A binder for the DksA/TraR C4-type zinc finger domain protein from Pseudomonadota faces a mixed surface, where exposed hydrophobic side chains lie among charged ones. It has to cover the greasy patches without burying a charge that lacks a partner.

Target sequence: MDEIDTSKFRERLETELEELTTLSEDASENRAPVELDQQSVGRLSRMDAMQVQQMAQAVERRRRDRIQKIRRALARIDDGDYGYCHDCDEPIAPGRLEIDPAAHLCVNCA

Starting binder, a 93-residue minibinder: SSEWEEERLAVAERILALSGLTSREKSQYRSLIQLVLRKAREQGRDMEDVAREVEEEYIESGLLDPEEGAEKFETLRELLRIIERALERAYRQ

Folding the sequences together gives this model.
Amino acid sequence: MDEIDTSKFRERLETELEELTTLSEDASENRAPVELDQQSVGRLSRMDAMQVQQMAQAVERRRRDRIQKIRRALARIDDGDYGYCHDCDEPIAPGRLEIDPAAHLCVNCA
Amino acid sequence: SSEWEEERLAVAERILALSGLTSREKSQYRSLIQLVLRKAREQGRDMEDVAREVEEEYIESGLLDPEEGAEKFETLRELLRIIERALERAYRQ
């Protein structure tokens, strides 16, 4: 009960990190020059195309934020601090870590 | 099989092709769009309502983290809205 078994969580975090890092590379390579195609989209208006581009940028930002959250969680495992709330230092409930191994706040500080 | 579904999927493919999303992200959203369209057609329901129901089912079943799910399904609903506007525009012309 005193220490969290981090090996399972590390493996899950490393797997997700590799997947997300691969996705970021694909996004950089697959980014089309949307401005050049906006007027030729046919049924889609220029405003629709801009909204689609904005949505894709939001997805990319969320992916980058997730990558950083995972890296911080892995660093906490390396430092021996994993499983404790960043704000109040209380233990994070095991069920919360099982849902999201990258969680860094307990339910009271989240 | 359904012309209603096929028409909307064709617009979805154009949207995803222009999006700059990764191939895996495009595949994930395409699958979600297809699921929502099929359920909406079969049930005679609004696509946004069906998308909300699917989100709730995924969260309840443990298939989706609530924080991640909220953002993913917000994007899905925005995509569905763009699909409908694009079709409305096409029929108006």

All structures here are predictions, and every binding outcome is computed from them, not measured.

Initially, binder helices 1 and 4 and the loop after helix 1 cover target L44, V52, M55 and V59, with salt bridges around them. Each round mutates the baseline, the best binder so far. Mutations come in groups, so explanations are inferences.

## Round 1: I15R, T22W

With I15R and T22W in place, predicted binding falls sharply. No reliable pose emerges. In helix 1, I15 lay against target L44 and V52, a greasy spot that probably suits arginine poorly. Tryptophan may also crowd the loop, where T22 met target L23 and A27.

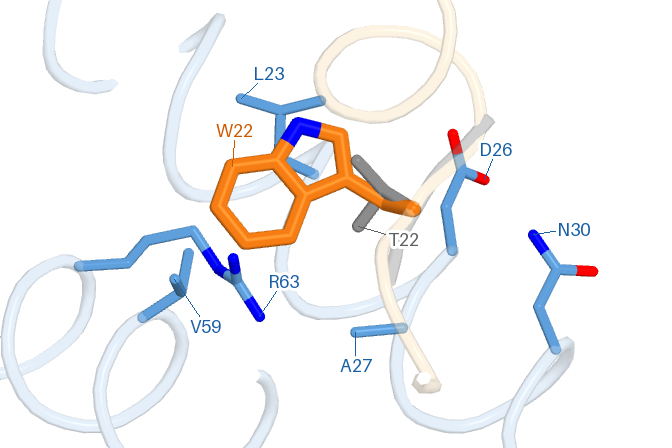
T22W overlaid on the earlier pose near target L23 and A27, with the old side chain gray, the new one orange and target residues blue. Throughout, dashed lines are the polar contacts of just the one model drawn; the description keeps to bonds found in a majority of the models.

## Round 2: L21K, T75I, R85G

The L21K, T75I, R85G variant shows greatly reduced predicted binding. Its placement is uncertain. Lysine brings charge to a loop position that covered target A56 and V59. In helix 4, isoleucine cannot make T75's hydrogen bond to target R62, and glycine removes R85's links to target D48 and Q51.

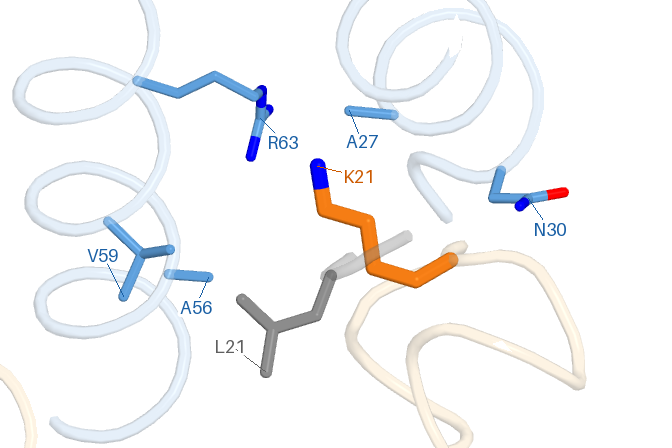
L21K overlaid on the earlier pose near target A56 and V59.

## Round 3: T22S, E71P, T75V

For T22S, E71P and T75V, the prediction is flat, and the baseline stays. S22 still touches target L23 and A27, adding D26. Helix 4 loses both its salt bridge and its hydrogen bond to target R62, so these seem dispensable, or are offset by new helix 1 contacts.

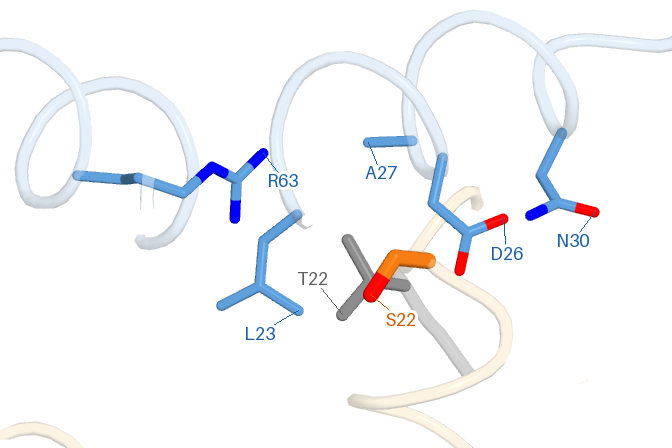
T22S beside target L23, D26 and A27.

## Round 4: S23R, E25D, R85M

The S23R, E25D, R85M variant is expected to associate less readily than the baseline. No pose is dependable. Loop residue S23 only grazed target N30. Shortening E25 in helix 2 may strain its salt bridge to target R63, and methionine cannot replace R85's charge pairing with target D48.

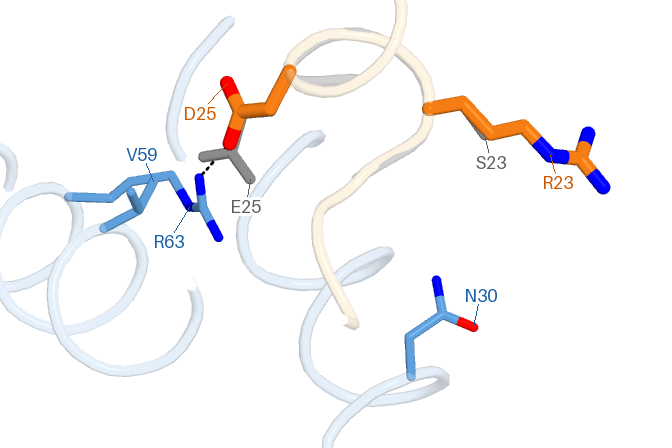
E25D and S23R near target N30, V59 and R63.

## Round 5: L21Y, E78K

L21Y and E78K make modelled binding deteriorate. Y21 keeps target A56 but loses V59, suggesting that a flat ring fits less well than leucine. K78 in helix 4 still leans on target M55, while the binder's T75 loses its hydrogen bond to target R62.

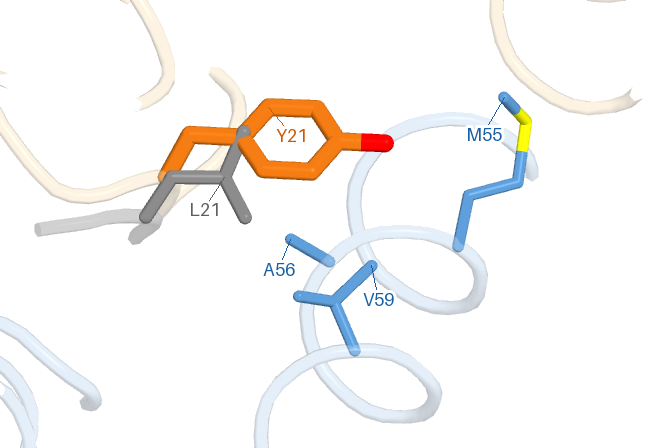
L21Y beside target M55, A56 and V59.

## Round 6: L21K, L79N

With L21K and L79N, predicted binding drops steeply. The model finds no convincing arrangement. Both leucines covered hydrophobic surface, L21 at target A56 and V59, and L79, in helix 4, at target M55. Polar replacements would shed water there for little return.

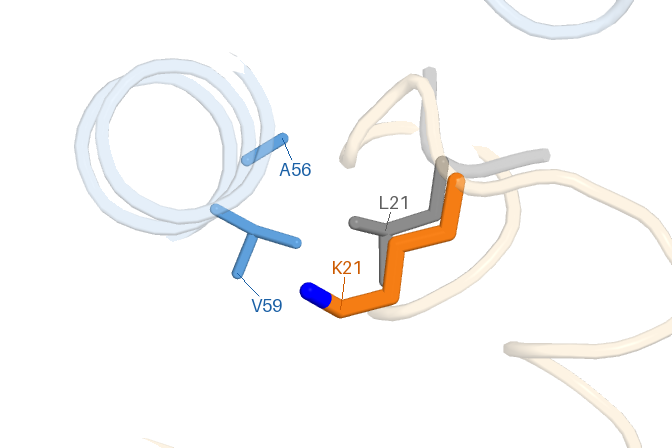
L21K superimposed on the earlier pose by target A56 and V59.

## Round 7: E25K, E67D, I82L

The E25K, E67D, I82L variant shows much weaker computed binding. Its pose is unresolved. Lysine would repel target R63, formerly E25's partner. In helix 4, E67 had no stable contact, while leucine reshapes a side chain that fitted against target D48, Q51 and M55.

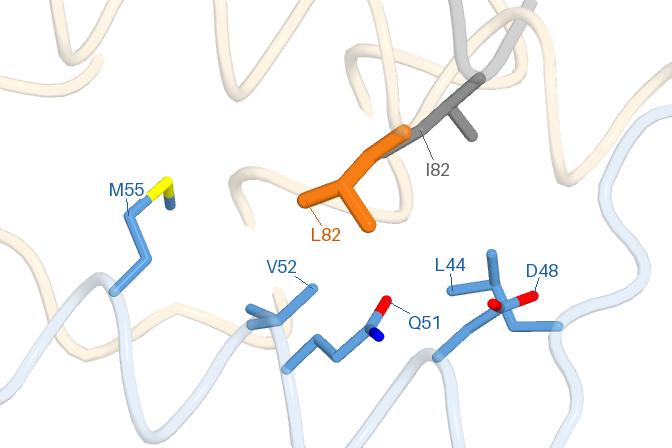
I82L among target D48, Q51, V52 and M55.

## Round 8: E7P, T22E, I82M

For E7P, T22E and I82M, predicted binding is down. Again, no pose can be trusted. Proline removes E7's salt bridge to target R43 and may distort helix 1. Glutamate brings charge near target L23 and A27, and flexible methionine may fill I82's place less snugly.

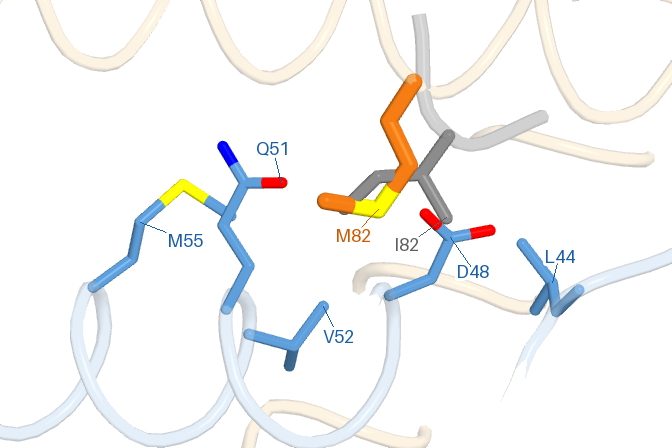
I82M among target D48, Q51, V52 and M55.

## Round 9: T22V, D65S, T75E

The T22V, D65S, T75E variant is predicted to associate far more readily, and it becomes the baseline. The binder shifts. V22, with a methyl replacing threonine's hydroxyl, now rests on target E16, E19 and L20, and neighbouring S23 hydrogen-bonds to target E19.

Loop position 65 goes from brushing target I99 to brushing R96, V107 and A110. E75 gives up the hydrogen bond to target R62 and only skims M55. The gain may owe more to the new pose than to any one side chain.

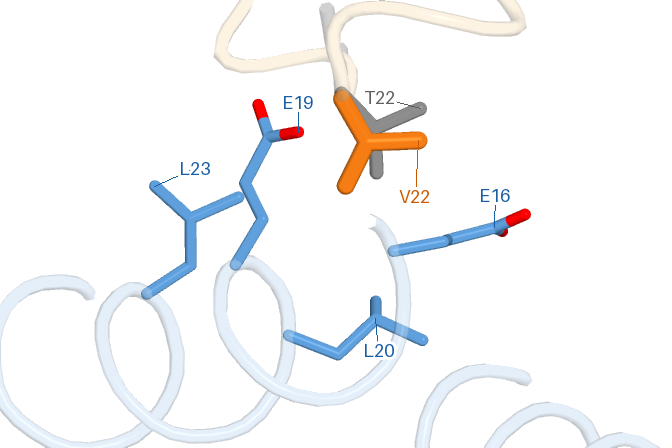
T22V beside target E16, E19, L20 and L23, with the old binder overlaid on the new pose.

## Round 10: R14F, V22I

R14F and V22I make modelled binding deteriorate severely. No credible pose remains. R14 in helix 1 lay on target S40, a polar spot that may not reward phenylalanine. Isoleucine's extra carbon could also overfill V22's niche.

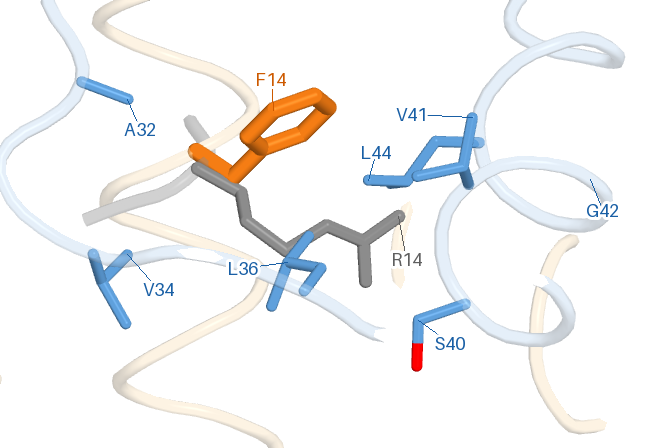
R14F near target L36, S40 and V41.

## Round 11: E7K, L18F, L63P

With E7K, L18F and L63P, predicted binding falls. The pose moves, and position 7 has no lasting contact before or after. In helix 1, F18 spreads beyond target V34 onto L36, L44, A49, V52 and Q53.

However, loop residue L63 had covered target G95 and I99 and formed a backbone hydrogen bond with R96, whereas proline touches only target D100. More contact in one place need not improve the whole.

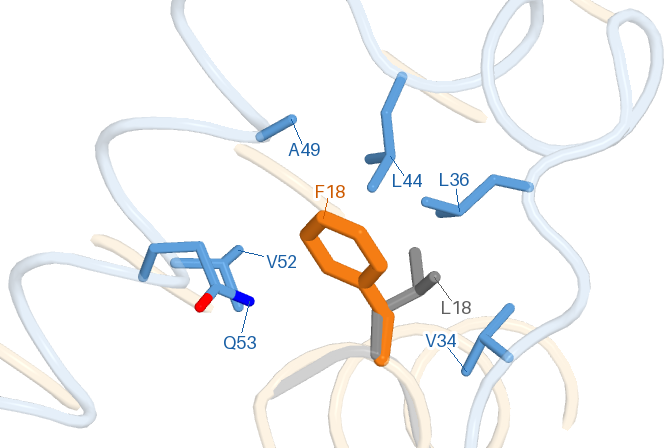
L18F among target V34, L36, L44 and V52, with the old binder overlaid on the new pose.

## Round 12: I15D, R85K

The I15D, R85K variant shows a large loss of predicted binding. Its position cannot be pinned down. Aspartate, like arginine earlier, puts charge where I15 covered target L44 and V52. Lysine stays positive but lacks the forked tip with which R85 bridged target D48 and Q51.

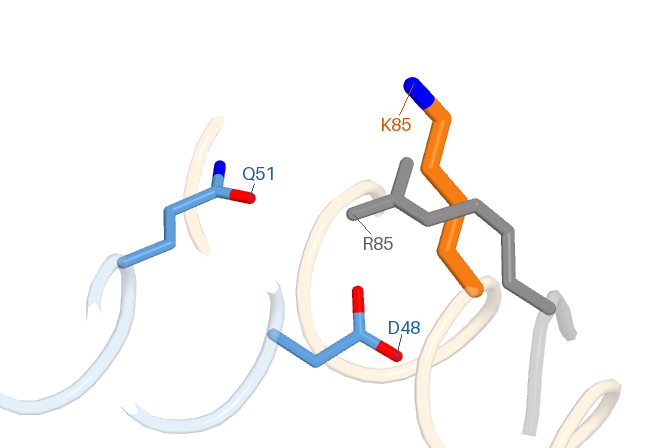
R85K overlaid on the earlier pose near target D48 and Q51.

## Round 13: R8Y, S23G

For R8Y and S23G, predicted binding is up, and both join the baseline. Position 8 in helix 1 makes no consistent contact either way. G23 loses serine's side-chain hydrogen bond to target E19 but keeps the backbone one.

Glycine may let the loop settle differently, as binder S19 gains target M55, E25 pairs with target R62, and S65 reaches target V107.

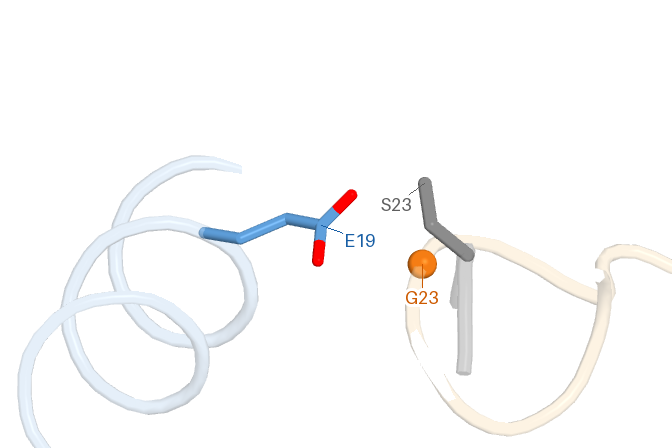
S23G beside target E19.

## Round 14: L63F, L64E, E68D

The L63F, L64E, E68D variant is expected to associate far less readily. All three positions lose touch with the target. L63's hold on target G95, R96 and I99 goes, as does L64's light contact with target R96 and V107. In helix 4, aspartate may be too short for E68's salt bridge to target R96.

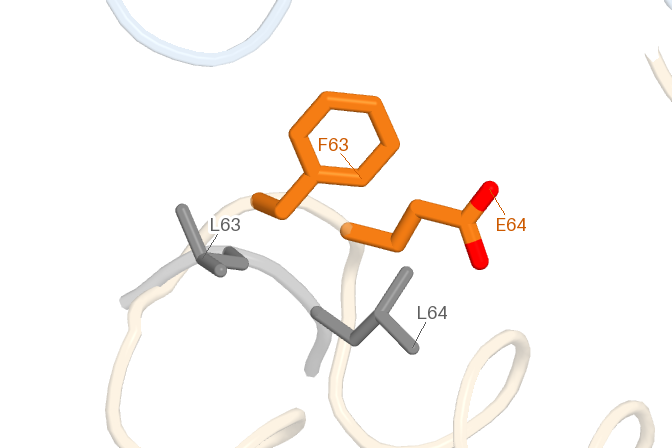
L63F and L64E, with the old binder overlaid on the new pose and no target residue close enough to draw.

## Round 15: V11I, R24K, G62A

V11I, R24K and G62A make modelled binding deteriorate greatly. Position 11 in helix 1 moves from target V41 to R43, and position 24 in helix 2 switches its salt bridge from target E16 to E19. Loop residue 62, previously barely engaged, meets target I99, while binder Q28 and Y58 lose it, perhaps displaced by the added methyl.

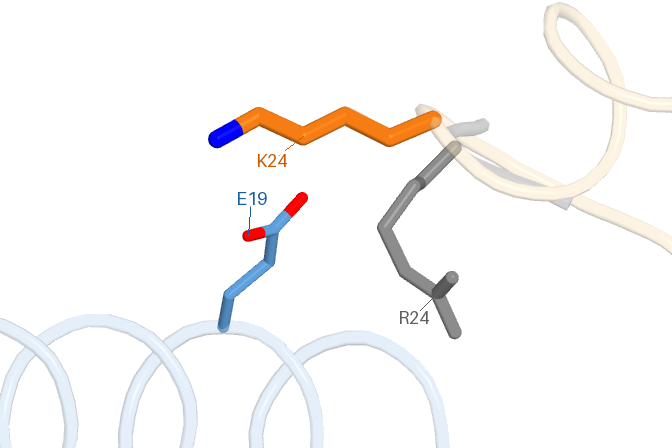
R24K beside target E19, with the old binder overlaid on the new pose.

## Round 16: S65Y, E75D, R85K

With S65Y, E75D and R85K, predicted binding plunges. The pose shifts. Y65, perhaps too bulky, leaves target V107 and A110 and only grazes R96. D75 keeps the contacts E75 has by now with target M55 and R62, but K85 loses target D48 entirely.

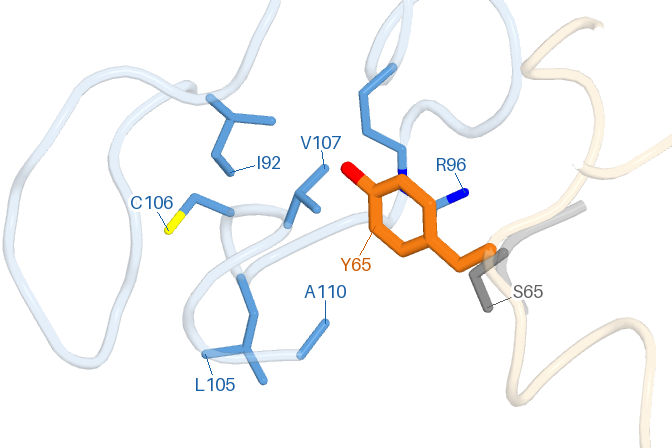
S65Y near target R96, V107 and A110, with the old binder overlaid on the new pose.

## Round 17: L64V, L79H

The L64V, L79H variant shows much poorer computed binding. Both positions keep their partners, 64 skimming target R96 and V107 and 79 touching target M55, so their contacts do not explain the drop. Histidine may be too polar here, and binder S19 does lose target M55.

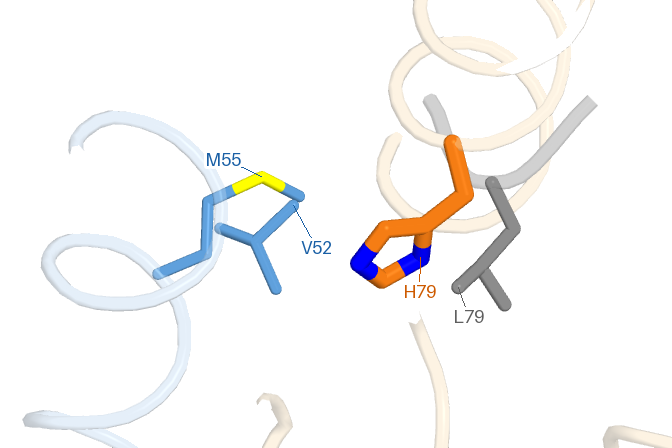
L79H beside target V52 and M55.

## Round 18: L18R, R24E

For L18R and R24E, predicted binding is level, so neither is kept. R18 trades leucine's packing on target L36 for glancing contacts. E24 still touches target E16, but its salt bridge is now with target R12. Removing R24's positive charge near target R66 may offset the lost packing.

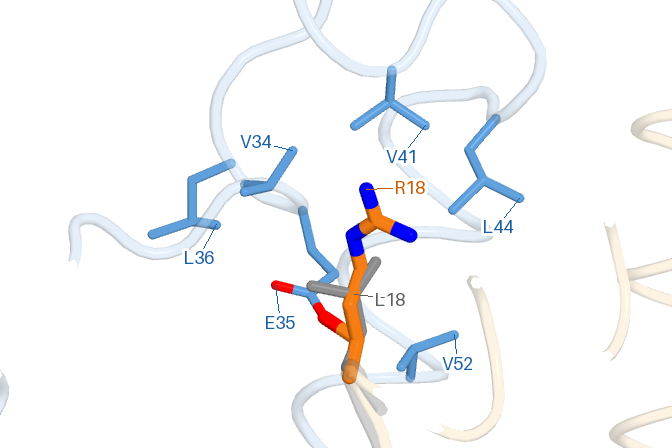
L18R near target V34, E35, L36 and V52.

## What the predictions favor

The best design comes from round 13 and carries R8Y, T22V, S23G, D65S and T75E. Its modelled interface is confident, and its predicted binding far exceeds the starting binder's.

Final sequence: SSEWEEEYLAVAERILALSGLVGREKSQYRSLIQLVLRKAREQGRDMEDVAREVEEEYIESGLLSPEEGAEKFEELRELLRIIERALERAYRQ

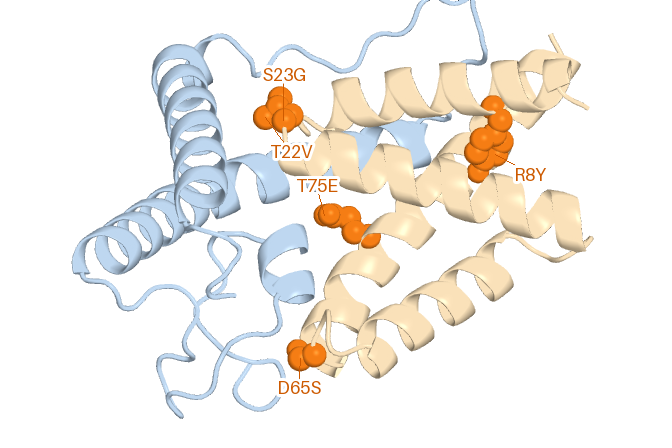
The final complex, with the target pale blue, the binder pale orange and side chains that differ from the start as orange spheres.

The predictions favor an aliphatic centre, with binder V11 on target V41, L21 on target V59, L79 on target M55, and I82 on target D48, Q51 and V52. They favor compact V22 and G23 against target E19. At a second patch, binder Y58 and L63 cover target I99, while small S65 fits against target V107 and A110.

Charges pair around these patches: binder E25 and E75 with target R62, E68 with target R96, and R85 with target D48. Position 24 appears able to take either charge.

The changes to avoid, though seen only in combination, are charge at binder positions 15 and 21, polar groups at 79, extra bulk at 22 or 65, and replacement of L63, I82 or R85, even by a close chemical relative.